Client: The target is an ABC-type quaternary amine transporter from bacteria: MVQLINVENISKTFGDKVVLNDLSLTIDKKEVVTLIGSSGCGKSTLVRCIAGLESIQKGKITIDNTEVKNVKSVAGKIGMVFQNFNLFPHYTVLDNVSKPLQTIKKMKKSEADELGRELLKKVHLEDQASQYPSTLSGGQKQRVAIARALAMNPEIMIFDEPTSSLDPELAHEVFETIRDLAEEGQTMIIVTHQINAIKNFATRVVFLSHGKIAAQGDVETMFGKSDNEELNKFLKMVDFDDLKE

The starting design is a 63-residue minibinder: DDDDDDIKEIIDEMIFMIVNVIDSYARDLREIEEESSESTRRGYIKEMIKRIINIIELFASLL

The two are predicted to dock like this:
Amino acid sequence: MVQLINVENISKTFGDKVVLNDLSLTIDKKEVVTLIGSSGCGKSTLVRCIAGLESIQKGKITIDNTEVKNVKSVAGKIGMVFQNFNLFPHYTVLDNVSKPLQTIKKMKKSEADELGRELLKKVHLEDQASQYPSTLSGGQKQRVAIARALAMNPEIMIFDEPTSSLDPELAHEVFETIRDLAEEGQTMIIVTHQINAIKNFATRVVFLSHGKIAAQGDVETMFGKSDNEELNKFLKMVDFDDLKE
Amino acid sequence: DDDDDDIKEIIDEMIFMIVNVIDSYARDLREIEEESSESTRRGYIKEMIKRIINIIELFASLL
């Protein structure tokens, strides 16, 4: 097991509210880690901290032996996919994916477009390369966002509620794409309430409660018979059919 | 020319990152309980502004 991310005793407070409280977590290469927990328990704050999009008051985070201090310190290591797509409506689908390669990696346009088309093929949107975001479904827009994040060839992909704004059919399309990337060995953190969608490919589940890791383990342990009463209550609230009984 | 296009593309990438940060914090602000203090709500807003400034400074260094 090769460690990629080490979160060491981090704390985060907003005003007078402690949101992360002496939290530690490690993630190995090729793991597919799912963060679960109730709204407001610190999931989004944690992934922002890991991505360098949030400061911490105590502790340390490292990615591939590099300390996370800000977005610059993790440039090129993290691909983050947000709940909202935020694609540029005046760029084609291809341009949304390939422009960061030209701007950040300084690739020539022809090389960036070629790689952009390969990334679109990976998310099954190669035929839409010349179209604009306004012609796409929400699920297609999110798959463009995934391709855009992949353009930096990141060490880890972070998905923060990637399907919560989508109806079930479109959410399924997005999770199939994420699953395909996981099967290719992509290291991932996935924040989602859609537990049934990830149970077949997540390698580890982490349950956050009140700014701490309350439980963690493999899918069978976490979604099966657990001694953790708070976890069991959470799973019943999300109507997890496979774990009834 | 190509230099002007490069500057526009850097600005677009900065805007992309800023918008996603705003969306993430907006979600947090909607999810915190109504009993949360004004100090807590102001704390989220202050941190969001700090992250946006950090992103602007990063992308300014690319110009």

Where do they meet?

Consultant: The binder's first helix runs from the target's Lys99 and Thr103, past Phe88 and Asn86, to Arg48 and Asp160. Its second helix lies against the target's Lys12, Phe14, Glu54 and Lys72. All structures and binding effects here are model predictions, so experiments might show something different.

Client: The first round changes the binder's Glu47 to Asp. The glutamate salt-bridges to the target's Lys12, touches Phe14, hydrogen-bonds to Ser55 and sits near the like-charged Glu54.

Consultant: Predicted affinity is lower, so the starting sequence remains the working design. Aspartate keeps the salt bridge and the unfavorable neighbor but loses the Ser55 bond, probably because it is one carbon shorter.

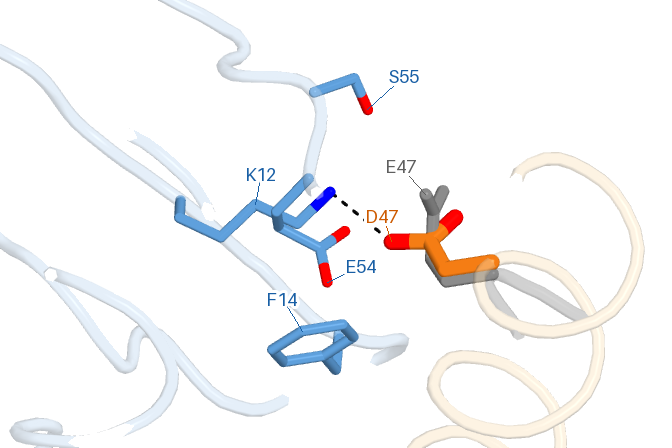
Glu47 to Asp near the target's Lys12, Phe14, Glu54 and Ser55, with the old side chain gray, the new one orange and target residues blue. Each close-up shows one of several predicted models, with close polar atoms joined by dashes; the description keeps to bonds found in a majority of the models.

Client: What about Asp23 to Gln? The aspartate hydrogen-bonds to the target's Asn84 and Asn86.

Consultant: Predicted affinity is essentially unchanged, and Asp23 stays. Glutamine bonds to Asn86 and only rests against Asn84, suggesting that the charge and second bond are dispensable.

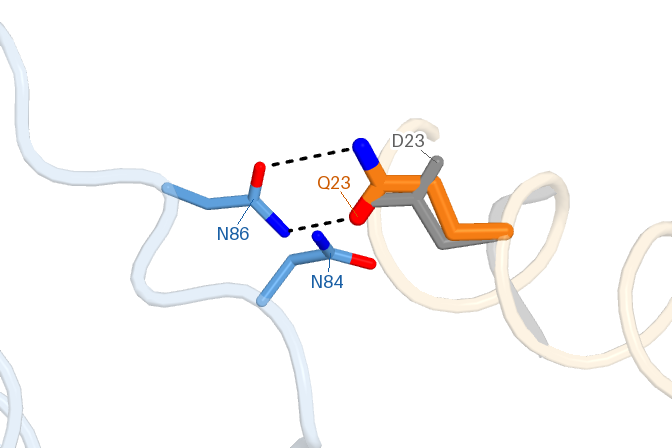
Asp23 to Gln beside the target's Asn84 and Asn86.

Client: Now Arg27 to Gln, Tyr44 to Gln and Asn54 to Leu together. On the target, the arginine bonds to Ser44 and Gln83 and pairs with Asp160, the tyrosine lies against Phe14, and the asparagine grazes Asn70.

Consultant: These are expected to reduce affinity sharply, and none is kept. No reliable binding pose emerges. Losing the arginine's polar network could be costly, but the three effects cannot be separated.

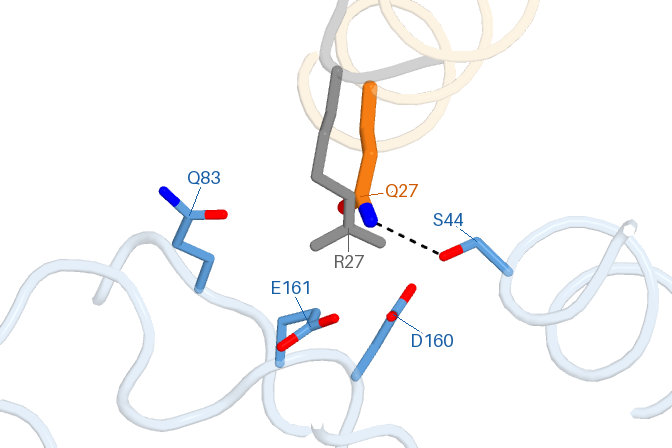
Arg27 to Gln with the target's Ser44, Gln83, Asp160 and Glu161.

Client: And Ser61 to Glu? That serine, in the second helix, has no lasting contact with the target.

Consultant: The edit is expected to enhance affinity and enters the working design. Glutamate forms a salt bridge with the target's Lys72, apparently supplying the reach and charge that serine lacks.

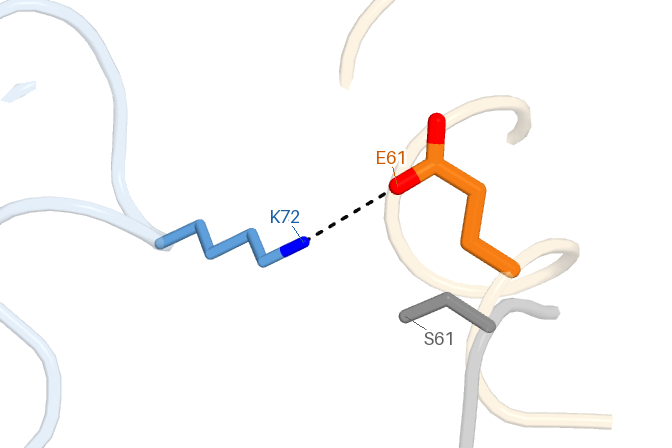
Ser61 to Glu near the target's Lys72.

Client: Then Glu61 to Gly, at the position now paired with the target's Lys72?

Consultant: Predicted affinity is lower, so Glu61 stays. Glycine makes no steady contact, which supports the value of the salt bridge. It may also loosen the helix.

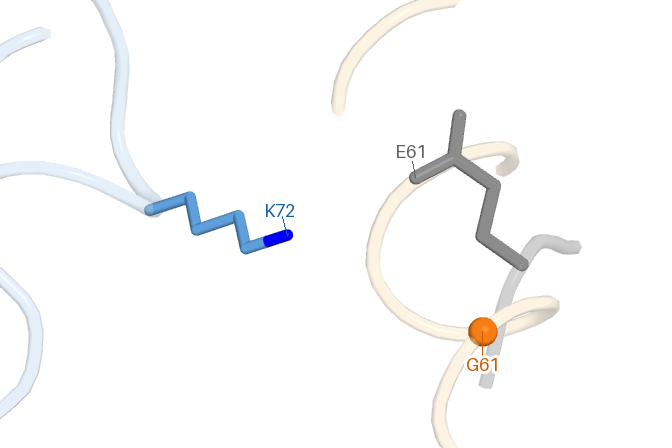
Glu61 to Gly near the target's Lys72.

Client: How does Ser24 to Leu fare? The serine hydrogen-bonds to the target's Arg48.

Consultant: Predicted affinity is much lower, and the edit is dropped. Leucine presses against the target's Arg48 and Phe82, while the binder's Arg51 loses contact with the target's Glu54. Nonpolar packing seems a poor substitute for a hydroxyl bonded to a charged group.

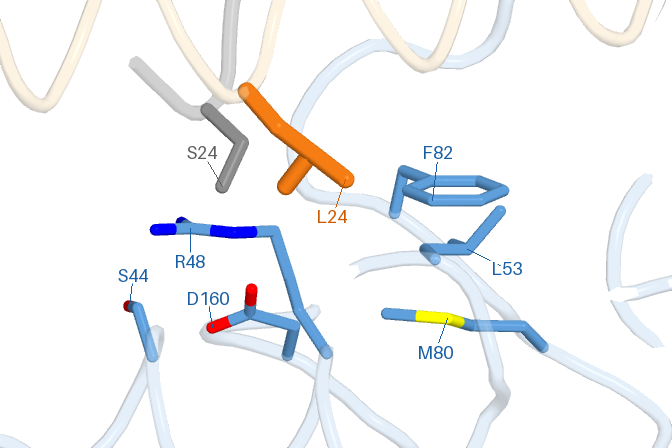
Ser24 to Leu among the target's Arg48, Leu53, Phe82 and nearby residues.

Client: This round combines Asn20 to Leu, Tyr25 to Trp and Glu47 to Gln. The asparagine touches the target's Phe82 and bonds to the Phe85 backbone. The tyrosine meets its Phe14, Arg48 and Glu54, and the glutamate its Lys12, Phe14 and Ser55.

Consultant: The set is expected to reduce affinity greatly and is discarded. The complex cannot be modelled with confidence. Lost polar groups or tryptophan's bulk might be responsible, but no single edit can be blamed.

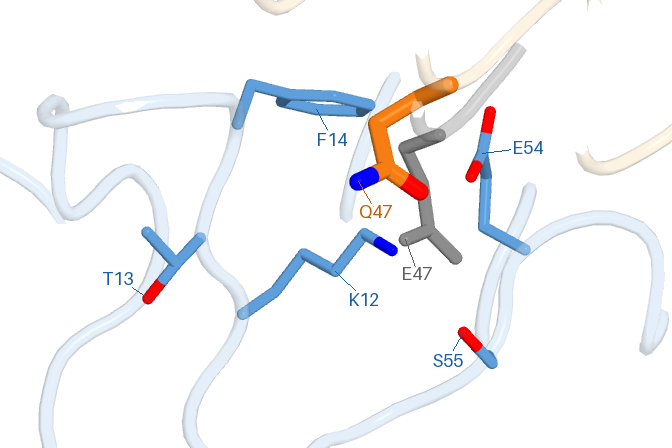
Glu47 to Gln with the target's Lys12, Phe14, Glu54 and Ser55.

Client: What of Thr40 to Asn? The threonine, early in the second helix, rests against the target's Lys17.

Consultant: Predicted affinity is far lower, so Thr40 stays. Asparagine still touches Lys17 and even adds a hydrogen bond to its backbone. The contacts do not explain this loss.

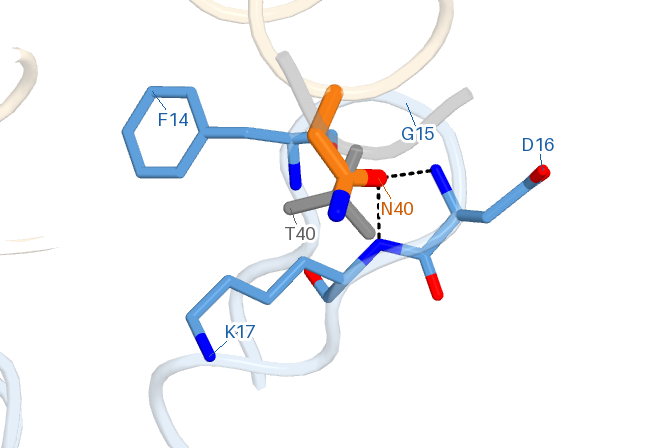
Thr40 to Asn beside the target's Phe14, Gly15, Asp16 and Lys17.

Client: Next is Tyr44 to Arg, alone. The tyrosine lies against the target's Phe14.

Consultant: That is expected to reduce affinity steeply, and Tyr44 is retained. No dependable pose is found. A flexible, charged chain probably covers Phe14 less well than a flat aromatic ring does.

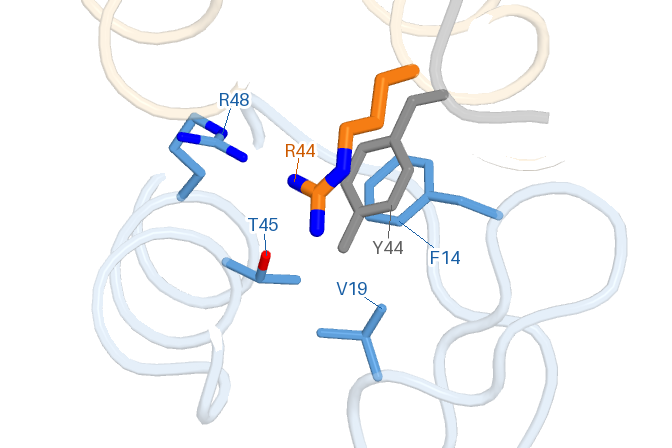
Tyr44 to Arg near the target's Phe14, Val19, Thr45 and Arg48.

Client: And Ser24 to Tyr, again replacing the serine bonded to the target's Arg48?

Consultant: Predicted affinity is lower, so serine stays. Tyrosine touches the target's Arg48, Leu53 and Phe82, and the binder's Arg27 ends up near the like-charged Arg48. Both replacements lose the hydrogen bond, a plausible shared cause. Size alone cannot explain it, since the smaller leucine costs more.

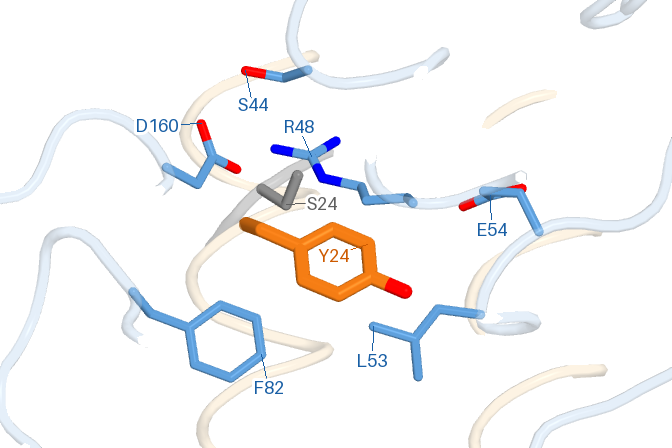
Ser24 to Tyr among the target's Arg48, Leu53, Phe82 and nearby residues.

Client: How about Tyr25 to His? The tyrosine contacts the target's Phe14 and Arg48 and hydrogen-bonds to Glu54.

Consultant: The swap is expected to reduce affinity and is set aside. Histidine keeps the Arg48 and Glu54 interactions but misses Phe14, perhaps because its ring is smaller. The binder's Glu31 also loses a bond to the target's Gly40 backbone.

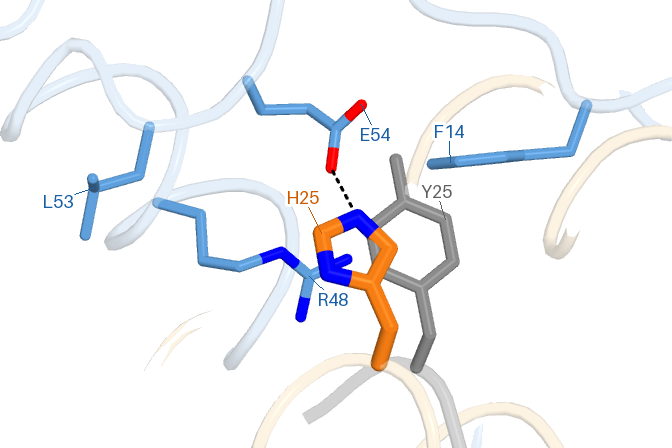
Tyr25 to His with the target's Phe14, Arg48, Leu53 and Glu54.

Client: Now Asp12 to Trp, Asp28 to Tyr and Tyr44 to Lys. Asp12 touches the target's Phe88 and bonds to Tyr91, Asp28 pairs with its Arg48, and Tyr44 covers its Phe14.

Consultant: Predicted affinity is much lower, and the working design is unchanged. There is no trustworthy pose to inspect. Lysine at 44 echoes the earlier arginine, though removing Asp28's charge or adding bulk could also contribute.

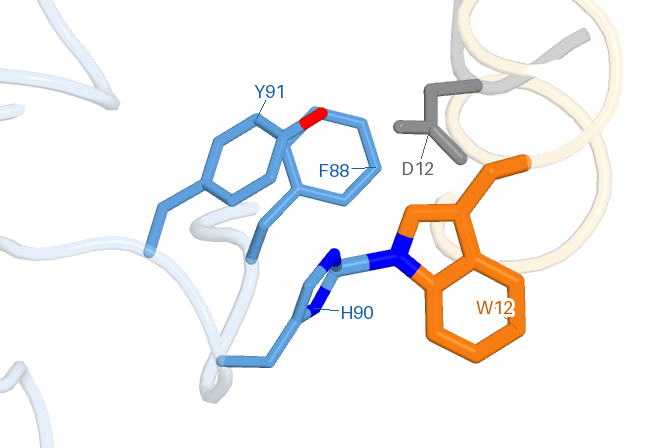
Asp12 to Trp beside the target's Phe88, His90 and Tyr91.

Client: What about Tyr25 to Gln, Tyr44 to Ile and Glu47 to Ser? All three original residues touch the target's Phe14. Tyr25 also meets its Arg48 and Glu54, and Glu47 its Lys12 and Ser55.

Consultant: Together they are expected to reduce affinity substantially, so none carries forward. Gln25 misses Phe14, although Ile44 and Ser47 still touch it. Ser47 bonds to the target's Glu54 but gives up Lys12 and Ser55. The losses at 25 and 47 resemble earlier ones, though each edit's share is unknown.

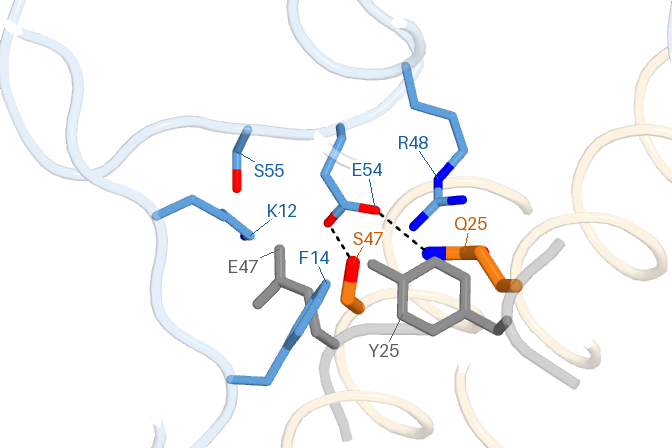
Glu47 to Ser and Tyr25 to Gln with the target's Lys12, Phe14, Arg48, Glu54 and Ser55.

Client: And Arg51 to Gln? The arginine lies against the target's Leu53 and Glu54.

Consultant: Predicted affinity is higher, and Gln51 joins Glu61 in the working design. Glutamine keeps both contacts, while the binder's Tyr25 gains a bond to the target's Leu53 backbone and its Thr40 reaches the target's Phe14. Arginine formed no salt bridge here, so a shorter, neutral chain may sacrifice little while letting neighbors settle.

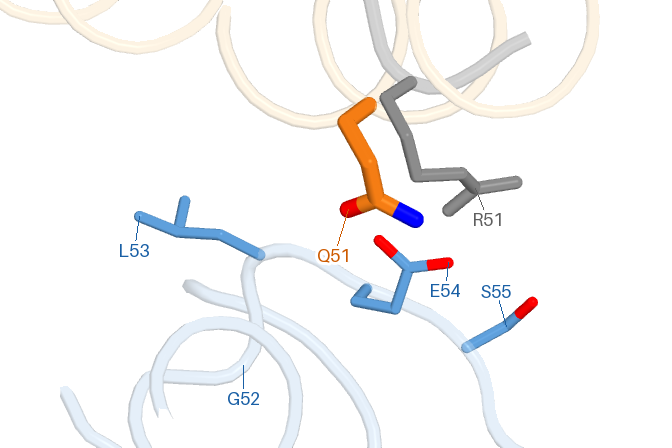
Arg51 to Gln beside the target's Gly52, Leu53, Glu54 and Ser55.

Client: This round has Asp12 to Ile, Phe16 to Ile and Leu58 to Tyr. Asp12 touches the target's Phe88 and Tyr91 and bonds to His90 and Tyr91. Phe16 meets its Asn86, Phe88 and Arg148, and Leu58 its Val71 and Lys72.

Consultant: The trio is expected to enhance affinity, and all are kept. Ile12 lies against Phe88 and Tyr91 without hydrogen bonds, Ile16 touches only Arg148, and Tyr58 extends to the target's Ala75. The binder's Leu62 backbone also bonds to the target's Lys106. Nonpolar packing may suit those aromatic rings better than a charge does, but no edit can be credited individually.

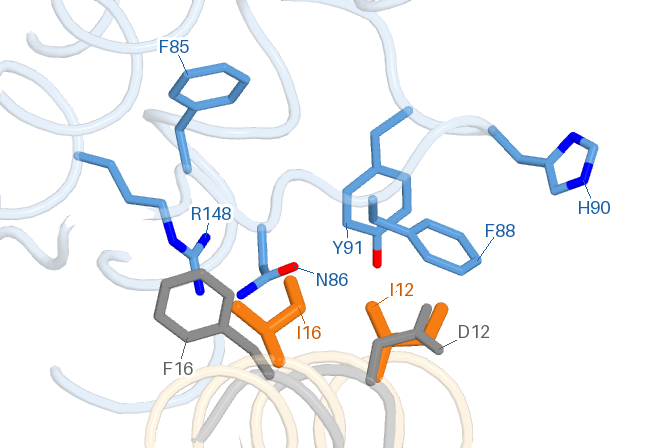
Phe16 to Ile and Asp12 to Ile near the target's Asn86, Phe88, Tyr91 and Arg148.

Client: Which design is best overall?

Consultant: The one carrying Ile12, Ile16, Gln51, Tyr58 and Glu61. Its interface is modelled confidently, and its predicted affinity is far higher than that of the starting design: DDDDDDIKEIIIEMIIMIVNVIDSYARDLREIEEESSESTRRGYIKEMIKQIINIIEYFAELL

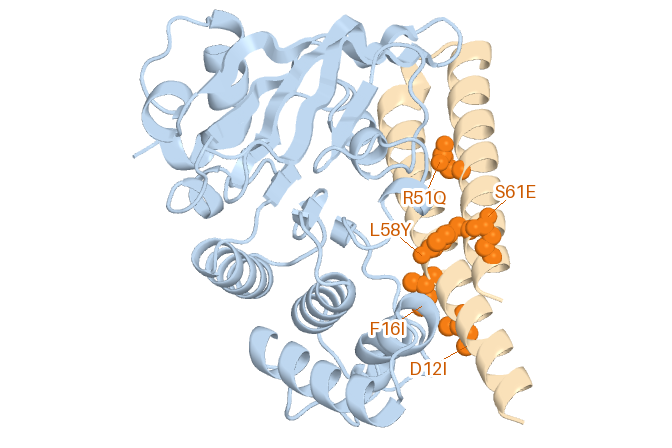
The final complex, with the target pale blue, the binder pale orange and side chains that differ from the start as orange spheres.

Client: So what does this target want from a binder?

Consultant: The predictions favor tyrosines at binder positions 25 and 44, around the target's Phe14 and Glu54, and a serine at 24 bonded to its Arg48. They favor glutamates at 47 and 61, reaching the target's Lys12 and Lys72, along with threonine at 40 and neutral glutamine at 51. Position 23 accepts aspartate or glutamine.

Isoleucines at 12 and 16 and tyrosine at 58 are favored as a set. The binder's Asn20, Arg27 and Asp28 hold polar contacts that look worth preserving, though none is tested alone. The predictions argue against leucine or tyrosine at 24, a positive charge at 44, asparagine at 40, and shorter side chains at 25, 47 or 61.